Changing an antibody Fv against a molybdopterin synthase subunit

The target is the molybdopterin synthase sulfur carrier subunit from Gammaproteobacteria: MIRILYFARLREQLQTDSERLELPADITDIAALSRLLRARGGVWEEAFSGPTLMSAVNQEVANPDTAIADGDEVAFFPPVTGG

The starting antibody Fv is: VH: QVQLVQSGAEVKKPGASVKVSCKAFGYTSTYDYMHWVRQAPGQGLEWVGWIILSSGKAKYAQKFQGRVTMTRDTSISTAYMELSRLRSDDTAVYYCARDNFEKPYSGLDVWGQGTMVTVSS VL: DIQMTQSPSSVSASVGDRVTIACRASQDIFDALNWYQQRPGKAPQLLIYAADKLASGVPSRFSGSGSGTDFTLTINSLQPEDFATYYCQQDFLPGWTFGGGTKLEIK

In silico complex, binder last:
């Protein structure tokens, strides 16, 4: 079980701010998780096909190859703009 | 209803270590994060770090990296924070606080009563 | 690290007053901003989460607003039990930081 968090415009696009997901055995990194979410189609495909999203695992900025495991928290958010 | 009960006050000399415990009563998800936050007398709140109760993975504020270790024992619903090489400016109340896995972005909704750690020569 | 700046550091007010406390983040934190109340000698208590959502049991005279870098806590019709210190706190990346606090004192 992982927790996925969505920030900013993603919340509006996806109409949710978070979800829990039982992690399939073959989903082991951010890239695989992103493809799984995109494959849902509809607004998910739009959100994950658009501008590059940032990600984090357990509150550390991540890249597509960053590993994920049971109990992890994964966040997706748009690129941070200046203040 | 969740309650966090911490171990009692500690008096330590500089250079010693202290280990504070935080026991959960009621309900605690094993996926919850347990945070540690301290407050020096008359001062504000300072985040020390968190531990994921299920995995034991922890993250520490840079200021404490190398001096703090967070652990847990899920069989007794207890989290621990150990701070080593104590200095007088480590004198503070140390709180544990729960981050609820089931309610995202909910802040720290349950706090322990605090543990006073006094470091004096 | 994300720096959180609260203002004012203290405020004097009377029962029934409306009080506003500001919090500014050094970078965009979206709505990942919480507010805590701490009465003297007590642990902090969660007041507002996700910038504008009331925690369970919090009276409706408390409200939060803002997003991005600028956030506000408002207390309408101040009550005697509201004299305390208030902290903002970001839970966005990287890590967690608290504002310096705002002490609300009786005039």
């Amino acid at each position: 079980m992982i927790r996925i968090l969505y920030f900013a415009r993603l919340r509006e696009q996806l109409q949710t701010d978070s979800e829990r997901l039982e992690l399939p055995a073959d989903i082991t990194d951010i890239a695989a998780l992103s493809r799984l979410l995109r494959a849902r189609g509809g607004v998910w495909e739009e959100a994950f096909s658009g501008p590059t999203l940032m990600s984090a695992v357990n509150q550390e900025v991540a890249n597509p190859d960053t590993a994920i495991a049971d109990g992890d928290e994964v966040a997706f958010f748009p690129p941070v703009t200046g203040g | 209803q969740v309650q966090l009960v911490q171990s009692g006050a500690e008096v330590k000399k500089p250079g010693a270590s202290v280990k504070v415990s935080c026991k959960a009563f009621g309900y605690t998800s094993t996926y919850d994060y347990m945070h540690w936050v301290r407050q020096a007398p008359g001062q504000g709140l300072e985040w020390v770090g968190w531990i994921i109760l299920s995995s034991g993975k922890a993250k520490y504020a840079q200021k404490f990296q190398g001096r703090v270790t967070m652990t847990r024992d899920t069989s007794i619903s207890t989290a621990y924070m150990e701070l080593s090489r104590l200095r007088s400016d480590d004198t503070a109340v140390y709180y544990c606080a729960r981050d609820n896995f089931e309610k995202p972005y909910s802040g720290l909704d349950v706090w322990g009563q605090g543990t006073m750690v006094t470091v004096s020569s | 690290d994300i720096q959180m700046t609260q203002s004012p550091s203290s405020v004097s007010a009377s029962v029934g007053d409306r009080v506003t406390i500001a919090c500014r983040a050094s970078q965009d934190i979206f709505d990942a901003l919480n507010w805590y109340q701490q009465r003297p000698g007590k642990a902090p208590q969660l007041l507002i989460y996700a910038a504008d959502k009331l925690a369970s049991g919090v009276p409706s005279r408390f409200s939060g607003s803002g997003s991005g870098t600028d956030f506000t806590l408002t207390i309408n019709s101040l009550q005697p039990e509201d004299f305390a210190t208030y902290y903002c706190q970001q839970d966005f990346l990287p890590g967690w930081t608290f504002g310096g606090g705002t002490k609300l004192e009786i005039k």

The site spans strands and loops of the target, plus Arg11 on a helix. The heavy chain covers target Met1 to Arg3 and Asp70 to Asp72, and its CDR-H3 reaches target Leu5, Phe7, Ser18 and Arg20. The light chain lies against a hydrophobic patch around target Phe7, Phe77 and Val80, and both chains meet the target loop from Asn58 to Glu60.

Residues are numbered sequentially along each chain, not by an antibody scheme. Every structure and binding effect described here is computed, not measured. Each candidate makes one change to the incumbent, the best design so far, and is compared with it.

1. What does light-chain Q27F do in CDR-L1? Prediction: Computed binding stays about level. Gln27 has no lasting contact with the target, so there may be little to lose. The phenylalanine variant cannot be placed reliably, which leaves any new contact unknown. The starting design remains the incumbent.

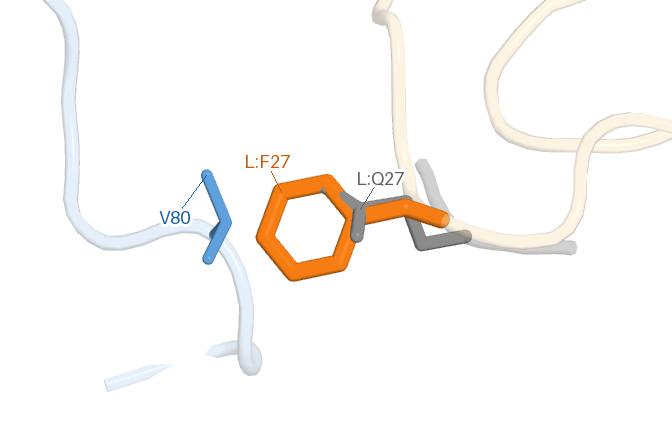
Light-chain Q27F is shown with target Val80, with the old side chain in gray, the new one in orange and the target in blue. These views use one predicted model apiece and draw its polar contacts as dashes; the description keeps to bonds found in a majority of the models.

2. How does heavy-chain Y31W fare in CDR-H1? Prediction: The modelled interaction gets weaker. Tyr31 rests against target Met1, Asp70 and Gly71 and hydrogen-bonds to Asp70. Tryptophan is bulkier and lacks the hydroxyl, either of which could spoil that fit, though its pose is uncertain. Tyrosine stays.

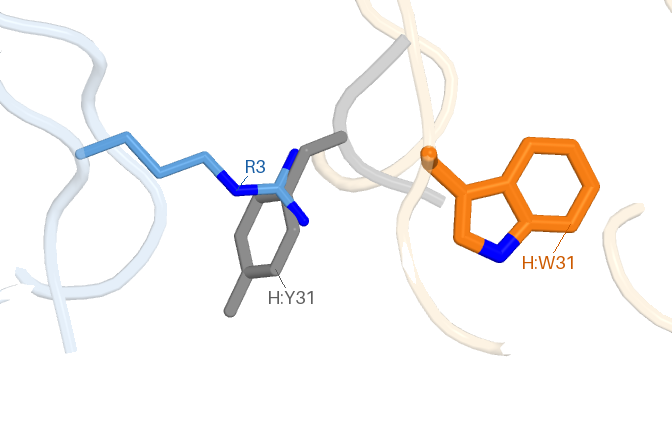
Heavy-chain Y31W is shown with target Arg3, the old binder laid onto the new pose.

3. What follows from reversing a charge with light-chain D31K? Prediction: Computed binding goes down. Asp31 in CDR-L1 forms a salt bridge with target Arg11. No dependable structure emerges for the variant, but lysine would presumably replace that attraction with repulsion. The incumbent keeps its aspartate.

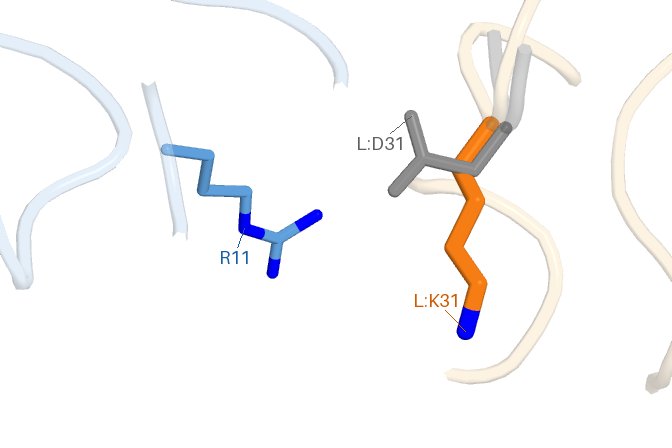
Light-chain D31K is shown with target Arg11.

4. What happens with heavy-chain P104Q in CDR-H3? Prediction: The change is predicted to destabilize the complex. Pro104 sits against target Ser18, and its ring restricts the loop backbone. Glutamine may loosen that shape, although the candidate's pose is too uncertain to tell. The change is dropped.

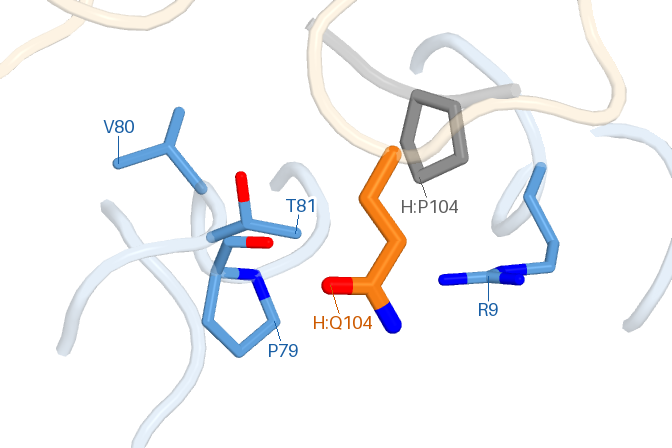
Heavy-chain P104Q is shown with target Arg9, Pro79, Val80 and Thr81, the old binder laid onto the new pose.

5. How does the complex respond to the added hydroxyl of heavy-chain F101Y? Prediction: The modelled interaction weakens. Phe101 in CDR-H3 lies against target Met1, Ile2, Arg3 and Arg20. A polar tip may be hard to accommodate in such close quarters, but there is no trustworthy pose to confirm it. Phenylalanine is retained.

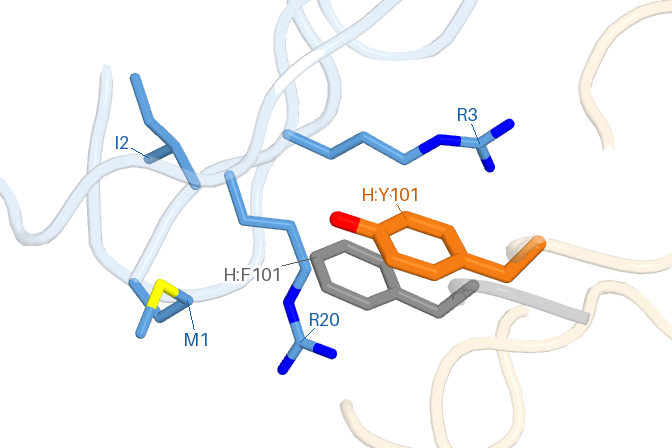
Heavy-chain F101Y is shown with target Met1, Ile2, Arg3 and Arg20.

6. What is the effect of heavy-chain Y105H in CDR-H3? Prediction: Computed binding goes up. Tyr105 touches target Leu5, Phe7, Arg11 and Asp17 and hydrogen-bonds to the backbone of target Tyr6, whereas histidine keeps only Leu5 and Phe7. Elsewhere in the heavy chain, Tyr33 gains a hydrogen bond to the target Glu73 backbone, Ile52 meets target Gly71, and Pro104 meets target Arg3. The smaller ring may let its neighbours settle closer. This candidate becomes the incumbent.

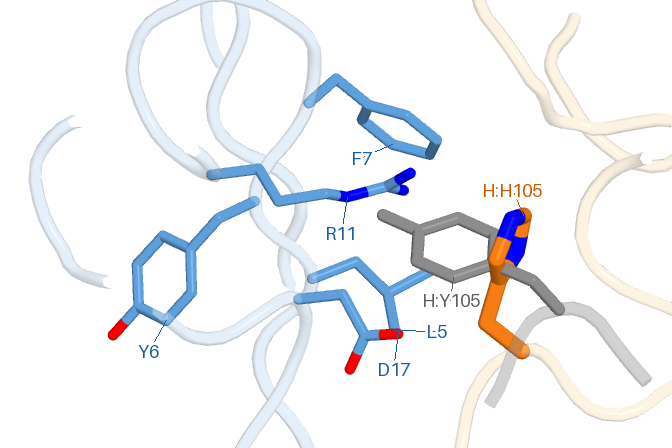
Heavy-chain Y105H is shown with target Leu5, Tyr6, Phe7, Arg11 and Asp17.

7. How does light-chain F30L fare in CDR-L1? Prediction: It is predicted to destabilize the complex. Phe30 covers target Phe7, Ala8, Phe77, Pro78 and Val80, and leucine no longer reaches Ala8 or Pro78. Light-chain Asp28 picks up target Val80, but heavy-chain Trp50 loses its hydrogen bond to target Gln59. The broad ring seems to fill this hydrophobic patch better, and it stays.

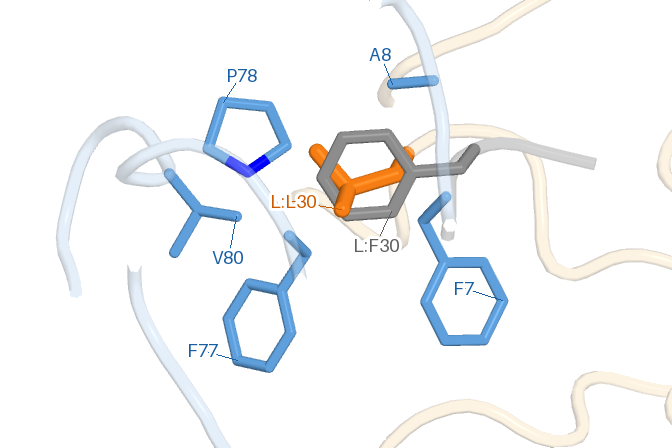
Light-chain F30L is shown with target Phe7, Ala8, Phe77, Pro78 and Val80.

8. What does heavy-chain P104T do? Prediction: Computed binding falls sharply. In the incumbent, Pro104 contacts target Arg3, Leu5 and Ser18. Threonine is polar and branched and lacks proline's ring, so it may disturb both packing and loop shape. Without a reliable pose, the size of the loss is unexplained. Proline remains.

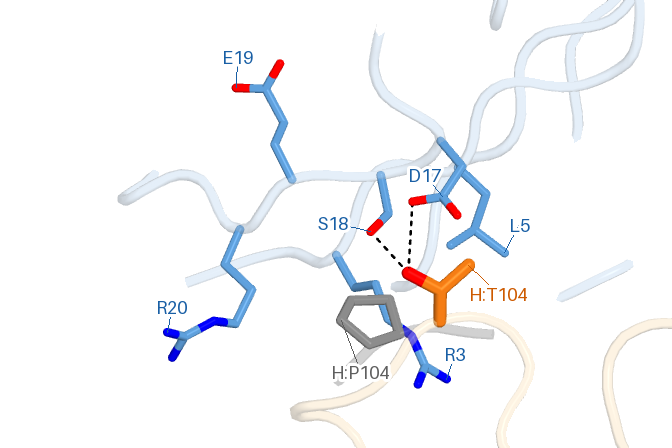
Heavy-chain P104T is shown with target Arg3, Leu5 and Asp17 through Arg20.

9. What follows from heavy-chain K59A in CDR-H2? Prediction: The modelled interaction is essentially unchanged. Lys59 leans on target Gln59 and forms a salt bridge with target Glu60, and alanine does neither. Heavy-chain Tyr33 loses its hydrogen bond to target Asn58, while heavy-chain Trp50 trades its bond to target Gln59 for packing. These polar contacts may bring little net benefit, perhaps because water competes for them. The incumbent stands.

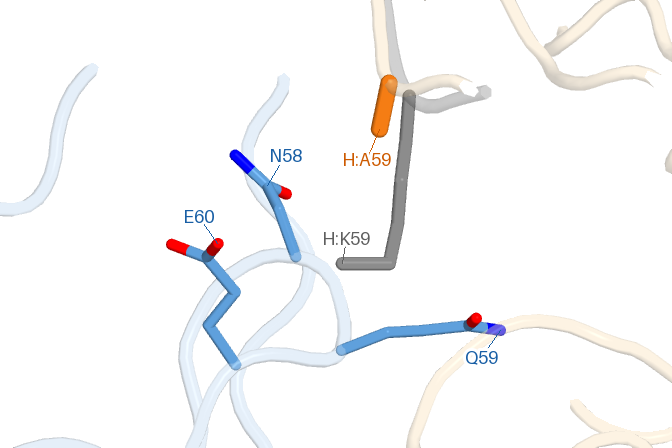
Heavy-chain K59A is shown with target Asn58, Gln59 and Glu60.

10. How does the complex respond when heavy-chain Y33F removes a hydroxyl from CDR-H1? Prediction: The modelled interaction gets much stronger. Tyr33 lies against target Arg3 and hydrogen-bonds to target Asn58 and the Glu73 backbone. Phenylalanine keeps only the packing, so the contacts alone do not explain the gain. Possibly the hydroxyl costs more to strip of water than its bonds repay. Y33F joins Y105H in the new incumbent.

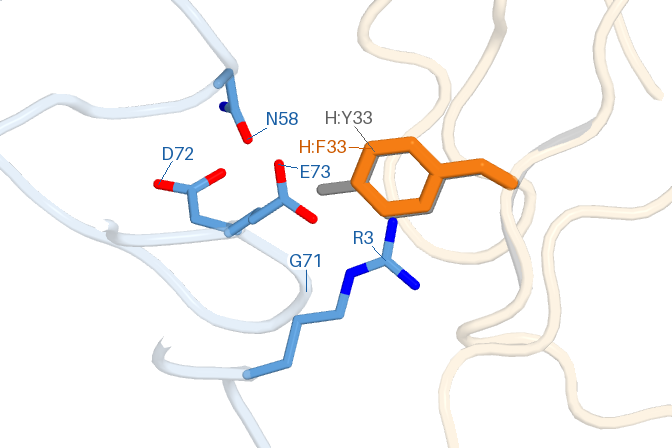
Heavy-chain Y33F is shown with target Arg3, Asn58, Gly71, Asp72 and Glu73.

11. What happens when heavy-chain H105Y brings back the starting residue? Prediction: Computed binding goes down. His105 now touches only target Phe7, and tyrosine adds target Leu5. However, target Gln59 loses its hydrogen bonds with heavy-chain Trp50 and the light-chain Phe92 backbone, along with its packing against heavy-chain Lys59. The larger ring may shift how the Fv sits. Histidine is kept.

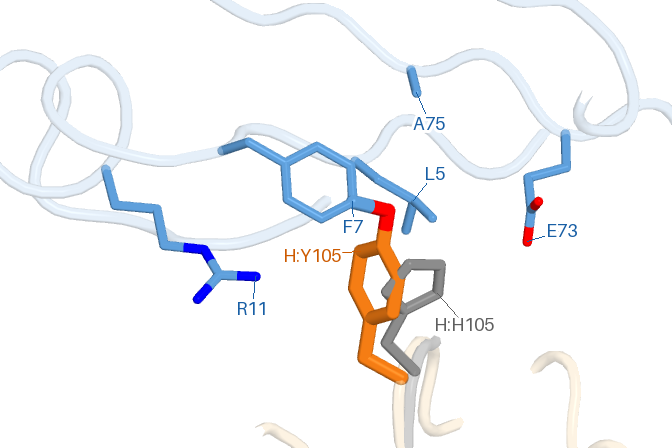
Heavy-chain H105Y is shown with target Leu5, Phe7, Arg11, Glu73 and Ala75.

12. What is the effect of heavy-chain Y31I? Prediction: The change is predicted to destabilize the complex severely. Tyr31 contacts target Met1, Asp70 and Gly71, hydrogen-bonding to Asp70 and the Met1 backbone. Isoleucine holds none of these. Target Gln59 gains packing from light-chain Trp96 but loses the same contacts as in the previous candidate. Taken with Y31W, this suggests that the site suits tyrosine's combination of ring and hydroxyl. The incumbent holds.

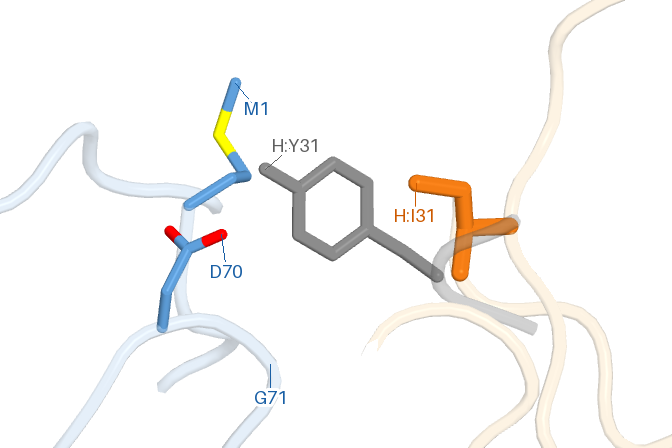
Heavy-chain Y31I is shown with target Met1, Asp70 and Gly71.

13. How does heavy-chain F101Y fare on the present incumbent? Prediction: Again the modelled interaction gets weaker. Tyrosine keeps target Ile2 and Arg3, swaps packing with Met1 and Arg20 for Gly71 and Asp72, and hydrogen-bonds to the target backbone at Met1, Arg3, Gly71 and Asp72. Meanwhile heavy-chain Tyr31 loses its bond to target Met1, heavy-chain Ile52 leaves target Gly71, and light-chain Phe92 loses its bond to target Gln59. The new bonds apparently fail to repay what they displace, so Phe101 stays.

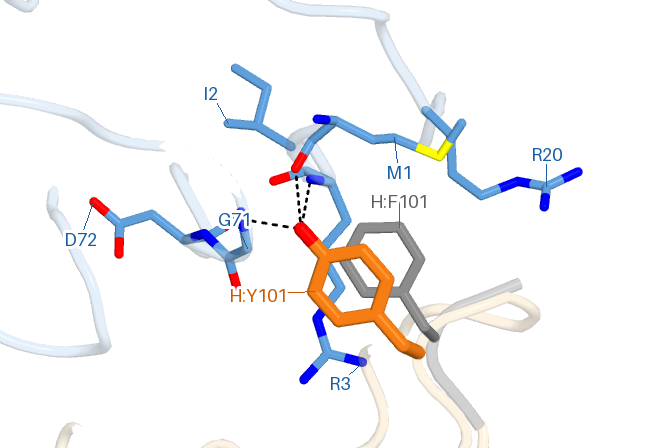
Heavy-chain F101Y is shown with target Met1, Ile2, Arg3, Arg20, Gly71 and Asp72.

14. What does heavy-chain H105L do? Prediction: Computed binding declines. Leucine adds target Leu5 to histidine's contact with Phe7, but the hydrogen bonds from heavy-chain Trp50 and light-chain Phe92 to target Gln59 disappear. Since both leucine and tyrosine trail histidine, its compact, polar ring may matter more than size alone. The change is set aside.

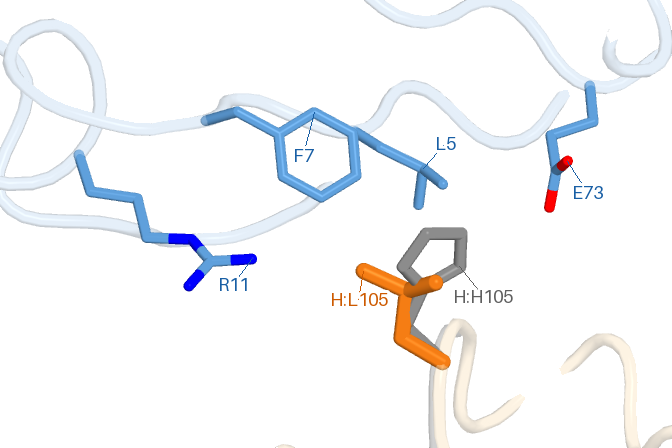
Heavy-chain H105L is shown with target Leu5, Phe7, Arg11 and Glu73.

15. What follows from introducing a charge with heavy-chain F101E? Prediction: The modelled interaction gets far weaker. Glutamate could in principle pair with target Arg3 or Arg20, but it gives up the ring that lies against them and against target Met1 and Ile2. The variant's placement is unresolved, so lost nonpolar packing is only a likely cause. The incumbent is unchanged.

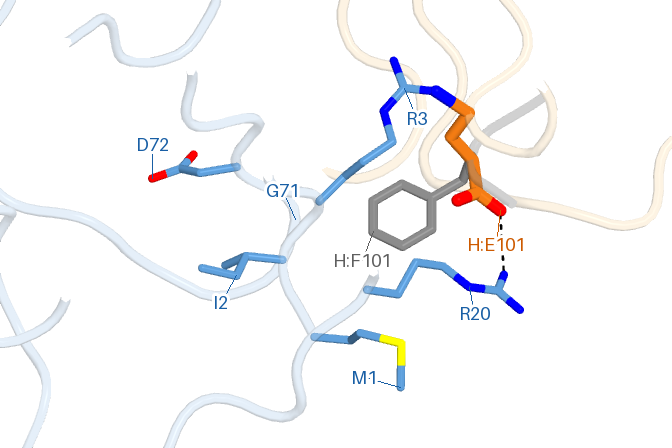
Heavy-chain F101E is shown with target Met1, Ile2, Arg3, Arg20, Gly71 and Asp72.

16. How does the complex respond to heavy-chain P104L? Prediction: Computed binding goes down. Leucine keeps proline's contacts with target Arg3 and Ser18 and adds Glu19 and Arg20, while heavy-chain Glu102 gains a backbone hydrogen bond to target Arg20. Yet heavy-chain Asp99 comes near the like-charged target Glu73, and target Gln59 loses its packing with heavy-chain Lys59 and its bond with light-chain Phe92. A need for proline's backbone constraint would fit every replacement here. Proline is retained.

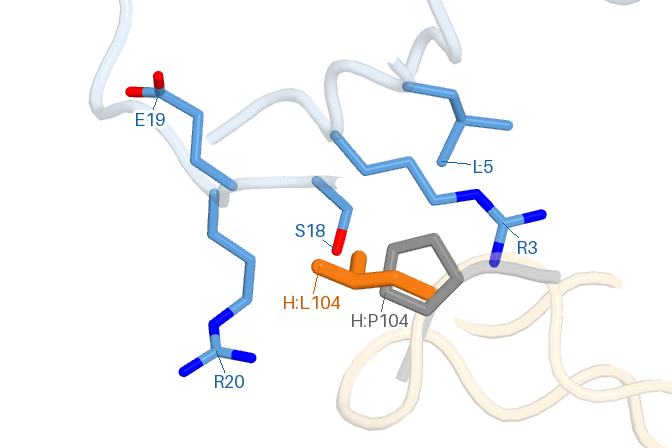
Heavy-chain P104L is shown with target Arg3, Leu5, Ser18, Glu19 and Arg20.

17. What happens with light-chain P94G in CDR-L3? Prediction: The change is predicted to stabilize the complex. Pro94 only grazes target Gln59, whereas glycine forms a backbone-to-backbone hydrogen bond with it. In the light chain, Gly95 gains a backbone bond to target Gln59 as Phe92 loses its own, and Leu93 reaches target Val61. Glycine's flexibility and free amide probably let the loop fit more closely. This candidate becomes the incumbent.

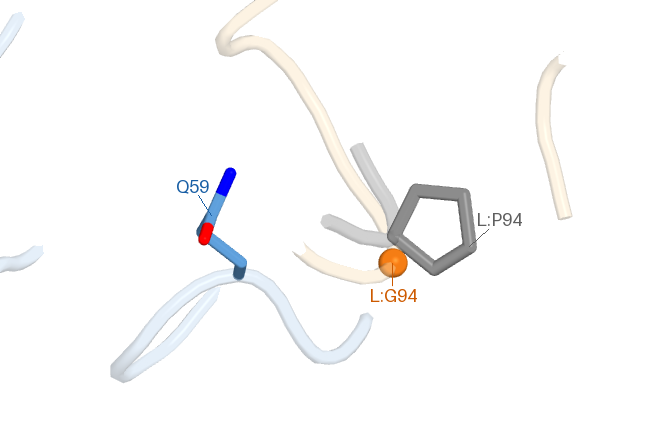
Light-chain P94G is shown with target Gln59.

The best design overall carries heavy-chain Y33F and Y105H and light-chain P94G. Its interface is modelled with confidence, and its computed binding is far stronger than that of the starting design. Its sequence is: VH: QVQLVQSGAEVKKPGASVKVSCKAFGYTSTYDFMHWVRQAPGQGLEWVGWIILSSGKAKYAQKFQGRVTMTRDTSISTAYMELSRLRSDDTAVYYCARDNFEKPHSGLDVWGQGTMVTVSS VL: DIQMTQSPSSVSASVGDRVTIACRASQDIFDALNWYQQRPGKAPQLLIYAADKLASGVPSRFSGSGSGTDFTLTINSLQPEDFATYYCQQDFLGGWTFGGGTKLEIK

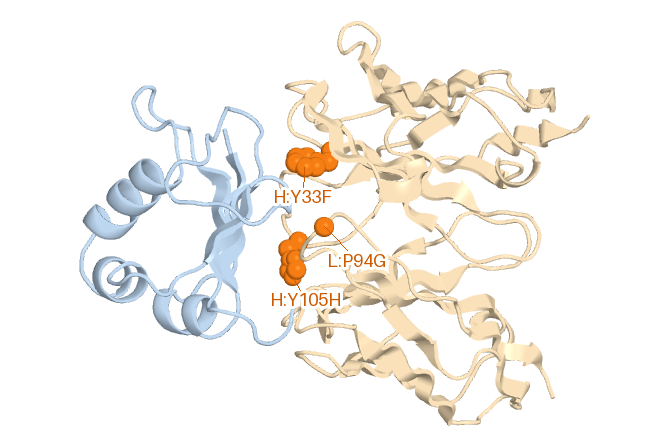
The whole final complex is shown with the target in pale blue, the binder in pale orange and the side chains that differ from the start as orange spheres.

Against this target, the predictions favor particular aromatic side chains: heavy-chain Tyr31 at target Met1 and Asp70, heavy-chain Phe33 and Phe101 without hydroxyls around target Arg3, and light-chain Phe30 across the patch at target Phe7 and Phe77. They favor a rigid proline at heavy-chain 104 and a compact histidine at 105, but a flexible glycine at light-chain 94, where the backbone meets target Gln59. An acidic light-chain Asp31 suits target Arg11, while the salt bridge from heavy-chain Lys59 appears dispensable. The bridges from heavy-chain Lys57, Asp99 and Glu102 to target Asp72, Arg3 and Arg20, respectively, are present but untested.

The predictions argue against a positive charge facing target Arg11, against replacing the rings at heavy-chain 31, 101 and 105 or light-chain 30 with aliphatic or charged side chains, and against gaining local contacts at the expense of the fit elsewhere.